# Tuning a minibinder against a primase/polymerase domain

The target, a DNA primase/polymerase bifunctional N-terminal domain-containing protein: MANRTCEQCSGPMPIMARAHAVTCSPRCRKARSRARRTVPAELAQRPRWVRRTSAKVPVAVDGTVASSTDPETWSTYRAASASAAGAGLGFVLDGDGVVCLDLDHALDDQGAALPWAQRILDDAGPTWVERSVSGEGLHVWGTGALPRGRRITVDGGGSVELYGDGRYIAVTGDTWGDTPRRLGDLRHVIDSLL

The starting 79-residue minibinder: LLEFLEDPALSDRIKAAKKEILALIEEKAPGGDIGLFEPAQKHQQDEFKAIARKHVPELSEQQTMALVMLVLNNYKYRQ

Predicted starting complex, target first:
């Protein structure tokens, strides 16, 4: 009788499984990895989703060009996820208080946050963070007030872009570290960067 | 949608269009104030589309908009 259960299927773990294994099979490991690529409900419940091409052109679910200022080109999360148009998802910021901090080139060769990025992550506190499409940057998602987008150079040579309205952000769902799939309050960190 | 970017017959004119759109972006928003580039302001997009049409008038409306959105969404801001 197995003493541990698979985190994906709740079935028994193989007796020979490594001590740190969390899934019972390669099939469940892959399914768990796919399931962990979900977005916070706060984003998923808003009908402001688009697809995007590999060149980051936003497109509607039917493949025609979308606009971050034309709601007729947006869709629900479910419809955008089901569409094969483009190469991935994007989410539109419309000034309702959802914000994104784009930490460009925030990761070193080992996937760890560079010191300047880590300071911003510490100041942001618990909130959802995902890896960018390139894998070299981080998107810090949360709530706040940003009347205009800004780009800030920070100590240590980093660059942070702050967005809240009139822009789409490519969304990967690749949660960075153990950050929660919830939108935290980013007002403090935004005020400190501006 | 984006196959026209690889058409060698259009290549030099697409490059020229991108260069002029980028120059206008730099003129309007030096130093990282990106509010101007937020697509919420339709007349700004119309200005960028006009540049694209000047250089490559054979592009469809969708192709013109795709070229503009390509430039806007890949722009690297300067401090």
């Amino acid at each position: 009788m197995a003493n541990r259960t698979c985190e994906q299927c709740s079935g028994p773990m193989p007796i020979m499984a490594r001590a740190h294994a969390v899934t019972c099979s390669p099939r469940c490991r892959k399914a768990r990895s796919r399931a962990r690529r979900t977005v916070p409900a706060e984003l998923a419940q808003r009908p402001r989703w688009v697809r995007r091409t590999s060149a980051k052109v936003p497109v509607a679910v039917d493949g025609t060009v979308a606009s971050s200022t034309d709601p007729e080109t947006w869709s629900t999360y479910r419809a955008a996820s089901a569409s094969a148009a483009g190469a991935g998802l994007g989410f539109v910021l419309d000034g309702d208080g959802v914000v994104c901090l784009d930490l460009d080139h925030a990761l070193d060769d080992q996937g760890a946050a560079l010191p300047w990025a880590q300071r911003i992550l510490d100041d942001a506190g618990p909130t959802w963070v995902e890896r960018s499409v390139s894998g070299e940057g981080l998107h810090v998602w949360g709530t706040g007030a940003l009347p205009r987008g800004r780009r800030i150079t920070v100590d240590g040579g980093g660059s942070v872009e702050l967005y809240g309205d009139g822009r789409y952000i490519a969304v990967t769902g690749d949660t960075w570290g153990d950050t929660p799939r919830r939108l935290g309050d980013l007002r403090h960190v935004i005020d400190s960067l501006l | 949608l984006l196959e026209f970017l690889e058409d060698p017959a259009l290549s030099d004119r697409i490059k020229a269009a991108k260069k002029e759109i980028l120059a206008l972006i730099e003129e309007k928003a030096p130093g990282g104030d990106i509010g101007l580039f937020e697509p919420a302001q339709k007349h700004q997009q119309d200005e960028f589309k006009a540049i694209a049409r000047k250089h490559v008038p054979e592009l469809s409306e969708q192709q013109t908009m795709a070229l503009v959105m390509l430039v806007l969404n890949n722009y690297k801001y300067r401090q």

The site had two faces. A largely nonpolar target patch around A55, V57, P58 and V65 met the binder's N-terminus and helix 4. A more polar region around target R148, G149, R151, E161 and Y163 met helix 3, the loop before it and the C-terminal tail.

All structures and binding changes here were computed, not measured. Each variant was compared with the reference, the best design up to that point.

## E38D/Q62H/A66Q

With E38D/Q62H/A66Q introduced, predicted affinity fell. Binder E38 and Q62 had hydrogen-bonded to the backbone of target G149 and V65, respectively. A shorter aspartate may not reach as far, but the variant could not be placed reliably, leaving the cause open.

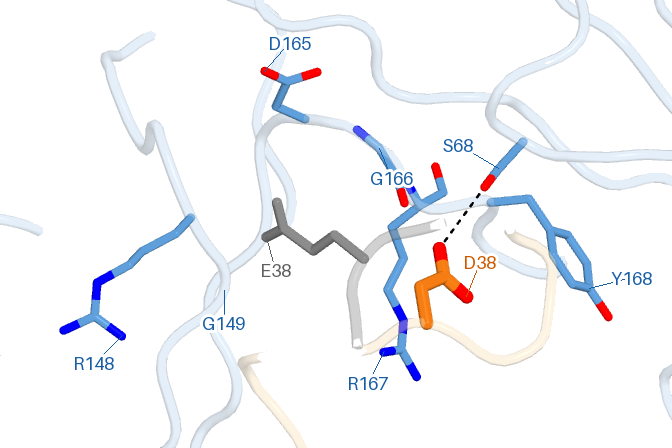
E38D near target R148 and G149, with the old side chain gray, the new one orange and target residues blue. Dashes in these pictures mark polar contacts in a single prediction; only those that persist from model to model count as bonds in the text.

## M65N/L70Y

M65N/L70Y was a better predicted binder and became the reference. In helix 4, N65 still touched target V65, and Y70 still lay against target A55 and V57. Tyrosine's broader ring may cover that patch better, though neither swap was tested alone.

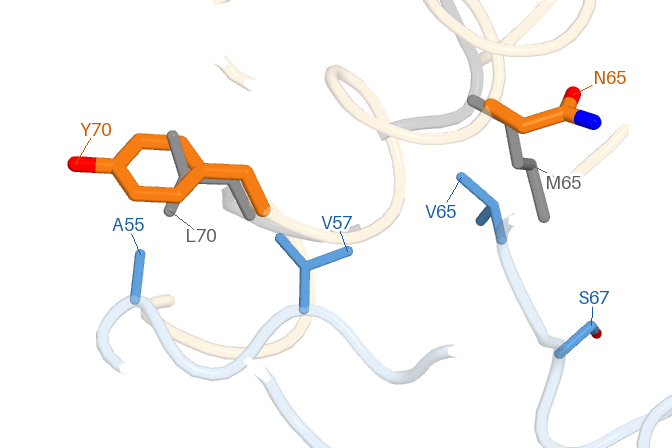
L70Y and M65N beside target A55, V57 and V65.

## L1V/A66I

With L1V/A66I, the binder was expected to bind far worse. L1 had rested on target V65, while A66 in helix 4 grazed target V57 and V65. No dependable pose emerged; isoleucine may have crowded a space suited to alanine.

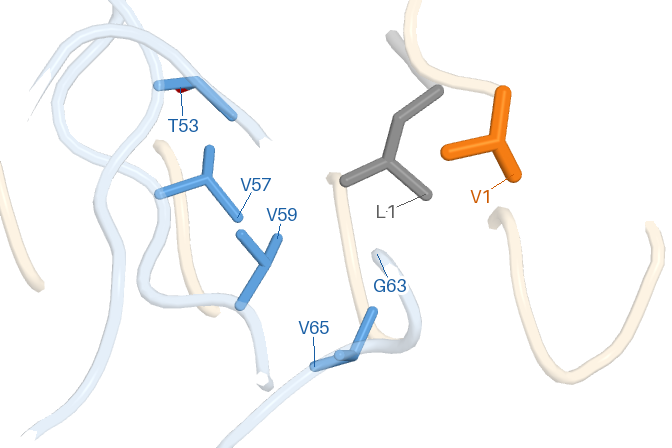
L1V near target V57, V59 and V65.

## D33E/G35A/M69E/K76I

Modelled affinity rose with D33E/G35A/M69E/K76I, and all four swaps were carried forward. Binder K76 had formed a salt bridge with target D102 but sat near target K56. I76 removed that like-charge pairing, a possible benefit, and its backbone bonded to target R151.

Binder E69 kept methionine's contact with target P58, A35 traded a backbone bond to target G149 for packing against R148, and E33 stayed peripheral. In the tail, Y77 gained contact with target R167, and R78 with target E161.

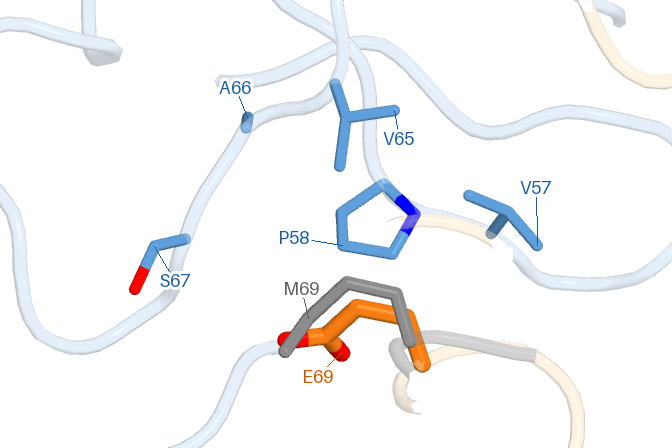
M69E beside target P58, V65 and S67.

## E38Q/A66V/N73D/Y77F

E38Q/A66V/N73D/Y77F was a far worse predicted binder than the reference. Binder N73 had nestled against target K56 and Y168, and Y77 against target R167. The new arrangement was too uncertain to read, as in both earlier variants that enlarged A66.

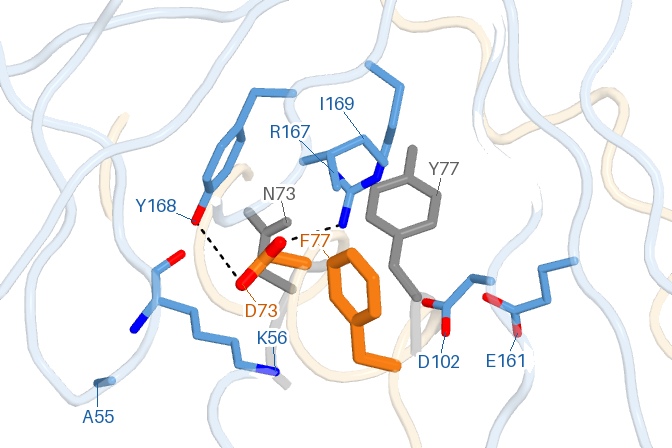
N73D and Y77F near target K56, R167 and Y168.

## E38Q/P39G/E69F

With E38Q/P39G/E69F, the binder was expected to bind about equally well, so the reference stayed. In helix 3, Q38 added hydrogen bonds to the backbone of target P147 and D165, and G39 bonded to target G166. F69 spread onto target V65 and S67. Binder Y70 and N74, however, lost their packing against target V57 and K56, perhaps offsetting those gains.

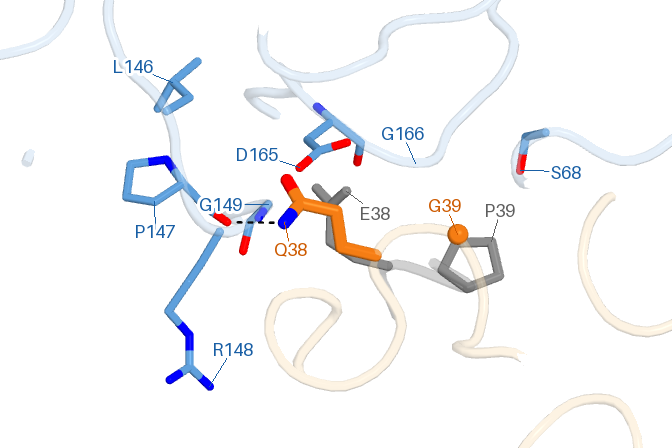
E38Q and P39G near target P147, G149, D165 and G166.

## Q62S/I76R/R78E

Predicted affinity fell sharply with Q62S/I76R/R78E, and the pose shifted. The short S62 lost glutamine's bond to target V65. R76 brought a positive charge near target R167, while E78 gave up arginine's salt bridge to target D104. Both tail charges looked poorly matched to their surroundings.

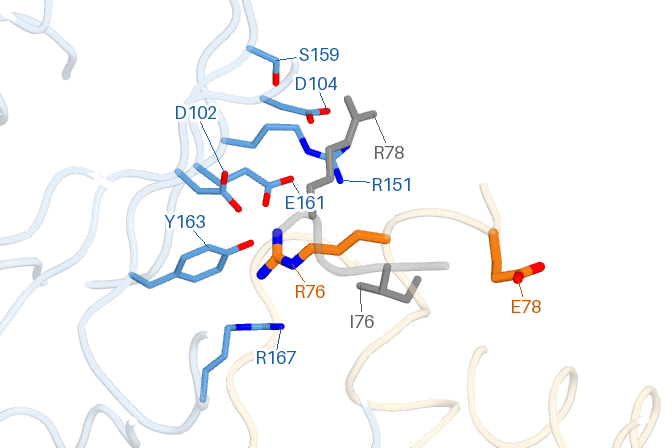
I76R and R78E near target D104, E161 and R167.

## F37L/Y77F

F37L/Y77F was computed to be a worse binder. Without its hydroxyl, binder residue 77 lay against target R151 instead of R167, while L37 only brushed target G166. The binder shifted, and its tail lost bonds to target E161 and A170.

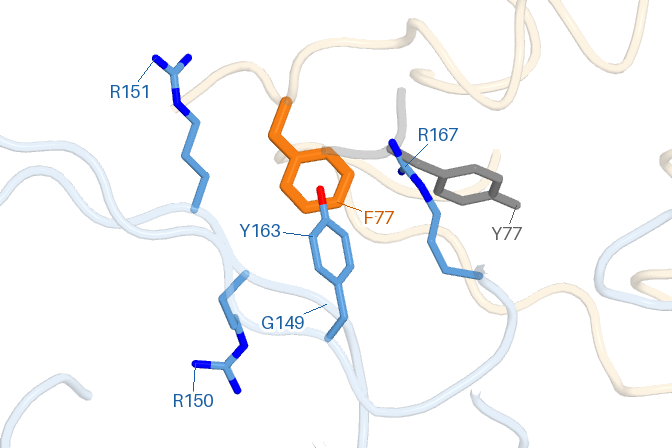
Y77F near target R151 and R167, with the old binder laid onto the new pose.

## L1Y/Q62D/R78Y/Q79W

With L1Y/Q62D/R78Y/Q79W, the binder was predicted to bind far worse. Binder L1 and Q62 had held target V65, while R78 and Q79 had made polar contacts with target D104 and D102, respectively. Both faces may have suffered, but there was no trustworthy pose to check.

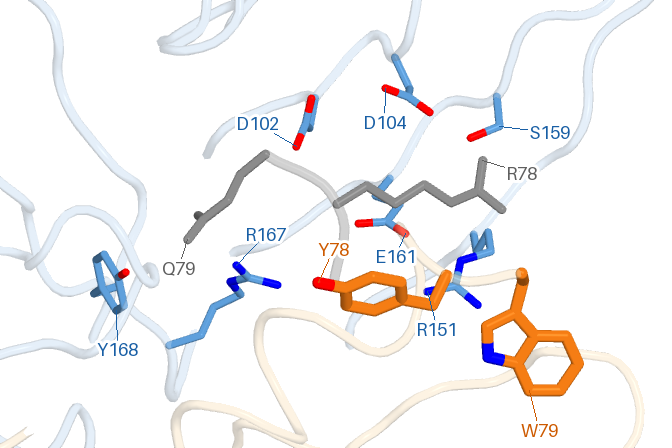
Q79W and R78Y near target D102, D104 and E161, with the variant laid onto the earlier pose.

## I34L/R78W

Computed affinity dropped with I34L/R78W. In a shifted pose, L34 lost isoleucine's packing against target R151 and Y163, and W78 merely skimmed target R151, with no charge to pair with D104. Either loss could have mattered.

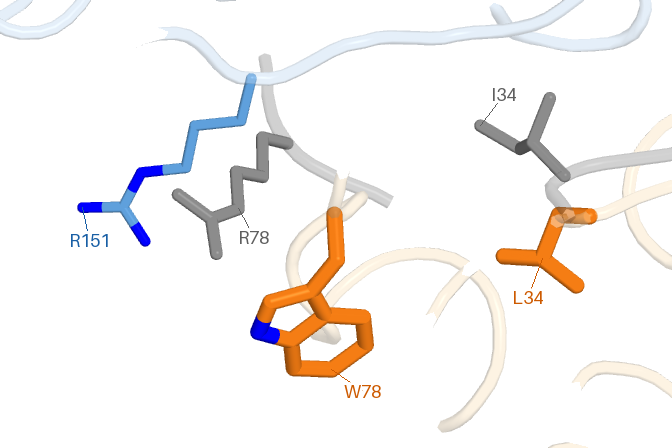
R78W and I34L with target R151, the old binder laid onto the new pose.

## Y77F/Q79R

Y77F/Q79R was a weaker predicted binder than the reference. F77 again left target R167 for R151, and R79 lost glutamine's bonds to target D102 and A170. Binder I76 and R78 also lost backbone bonds, suggesting that the tail residues depended on one another.

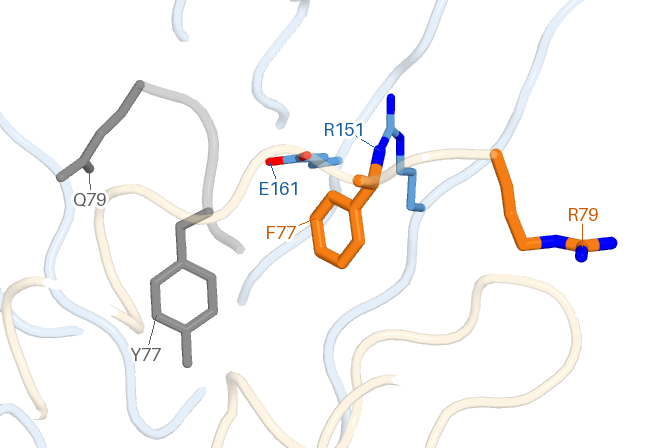
Y77F and Q79R with target R151 and E161, the old binder laid onto the new pose.

## E33D/A35G

With E33D/A35G, the binder was expected to bind better, and this return to two starting residues became the reference. D33 formed a salt bridge with target R148, which the longer glutamate had only grazed. That may have outweighed the looser contact between G35 and the same arginine.

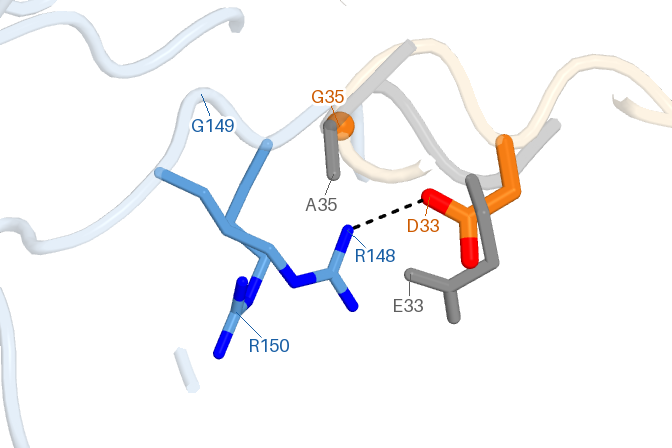
A35G and E33D beside target R148, G149 and R150.

## D33Y/G35E/Q79V

Modelled affinity fell steeply with D33Y/G35E/Q79V. Y33 lost the salt bridge to target R148, and E35 did not replace it. In the tail, V79 lost the bonds to target D102 and A170, so the cost may have been shared.

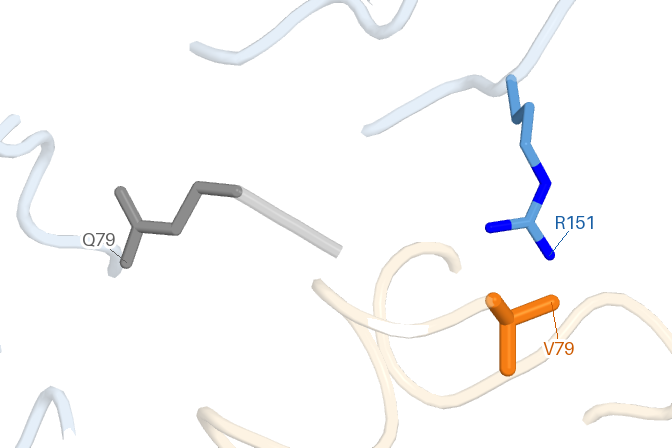
Q79V near target R151, with the old binder laid onto the new pose.

## K15E/Q44N

K15E/Q44N was a stronger predicted binder and became the reference. Neither position, in helices 2 and 3, held a lasting target contact before or after. Elsewhere, binder G32 gained a backbone bond to target R151 and I34 reached target G149, so the effect was presumably indirect.

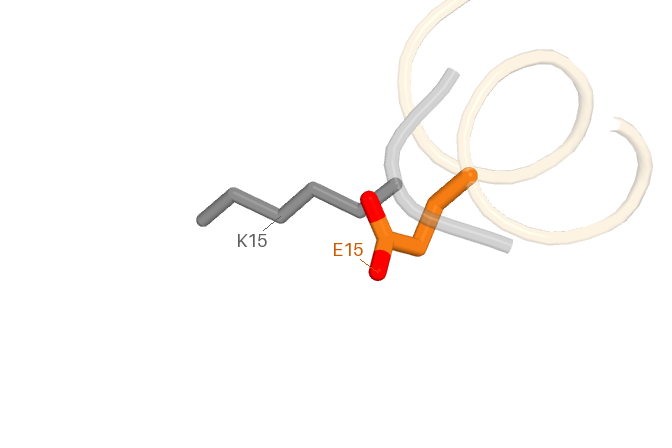
K15E, with no target residue close enough to draw.

## L1G/G32A

With L1G/G32A, the binder was predicted to bind worse. G1 had no side chain to lay on target V65, and A32 lost the backbone bond to target R151. New packing by binder Y70, N74 and Q79 apparently did not compensate.

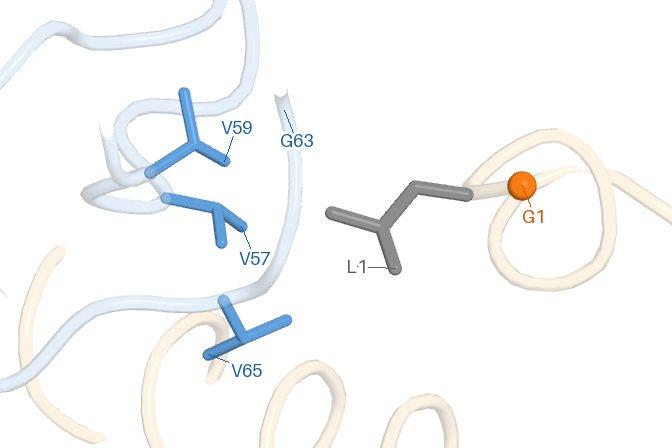
L1G near target V57, V59 and V65.

## P39R/I76L

Predicted affinity held about steady with P39R/I76L, and the reference stayed. R39, like the proline, had no stable target partner. L76 lost the backbone bond to target R151, while binder D33 and E38 regained links to target R148 and G149, possibly an even trade.

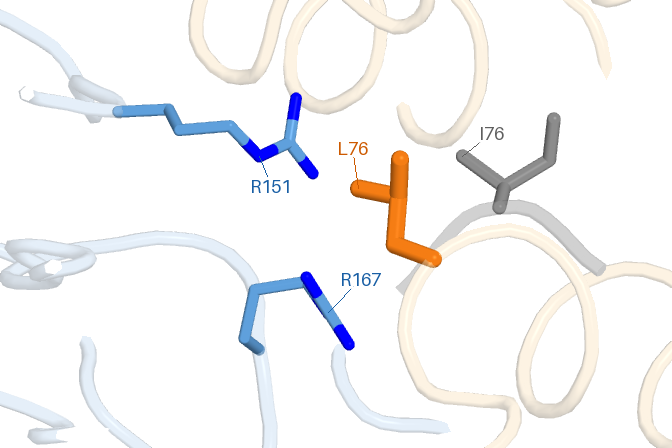
I76L near target R151 and R167.

## E38Q/Q45G

E38Q/Q45G was about as good a predicted binder as the reference and was not kept. Q38 bonded to the backbone of target G149, D165 and G166, while position 45 stayed off the interface. Binder G32 and G35 lost backbone bonds, so glutamine's new contacts again came with losses elsewhere.

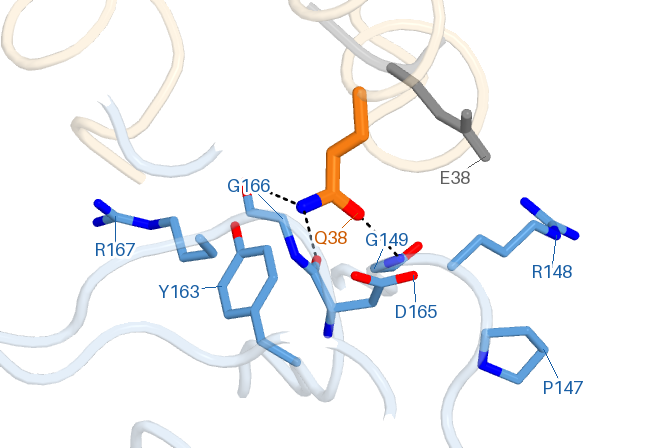
E38Q among target G149, Y163, D165 and G166.

## P39R/H43E/Q45H

With P39R/H43E/Q45H, the binder was expected to bind better, and the swaps were kept. None of these helix 3 positions engaged the target consistently, before or after. Binder D33 and E38 regained their links to target R148 and G149, but that had also happened with P39R/I76L, so the contacts did not explain the gain.

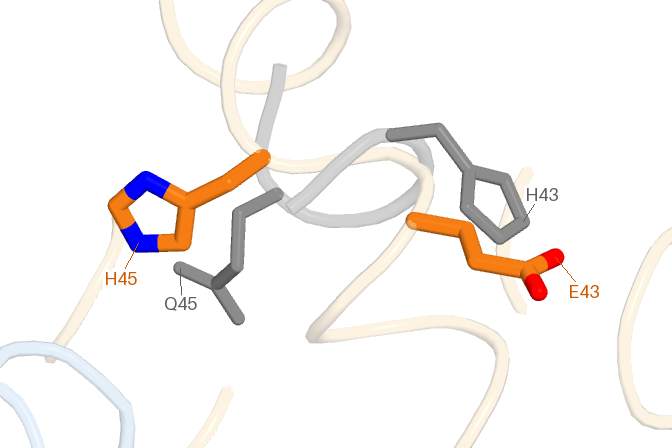
Q45H and H43E, with no target residue close enough to draw.

## The resulting design

That variant was the best overall, with far better predicted binding than the start. It carried K15E/P39R/H43E/Q44N/Q45H/M65N/M69E/L70Y/K76I.

Its sequence: LLEFLEDPALSDRIEAAKKEILALIEEKAPGGDIGLFERAQKENHDEFKAIARKHVPELSEQQTNALVEYVLNNYIYRQ

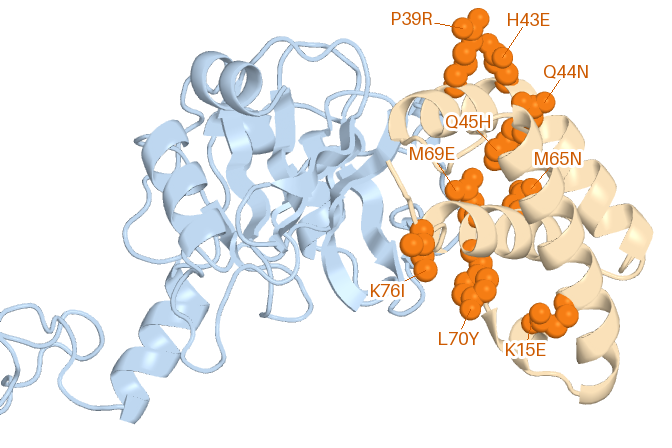
The final complex, with the target pale blue, the binder pale orange and side chains that differ from the start as orange spheres.

## What this target wants

On the nonpolar face, the predictions favored binder leucines at 1 and 2, tyrosine at 70 over target A55 and V57, and glutamine at 62 to reach the backbone of target V65. Binder N65, E69, N73 and N74 completed that surface. Position 66 seemed to need a small residue, since every variant that enlarged it lacked a reliable pose.

On the polar face, they favored a short acid at 33 for target R148, glycine at 35, isoleucine at 34 against target Y163, and a long hydrogen-bonding side chain at 38 for target G149. The tail did best with an uncharged, aliphatic residue at 76 and tyrosine at 77, which ended up hydrogen-bonded to target R167.

The predictions argued against replacing binder L1, Q62, Y77, R78 or Q79: every variant that did so fared worse, although the last two were not among the final design's main contacts. Because swaps always came in groups, each of these preferences remains an inference.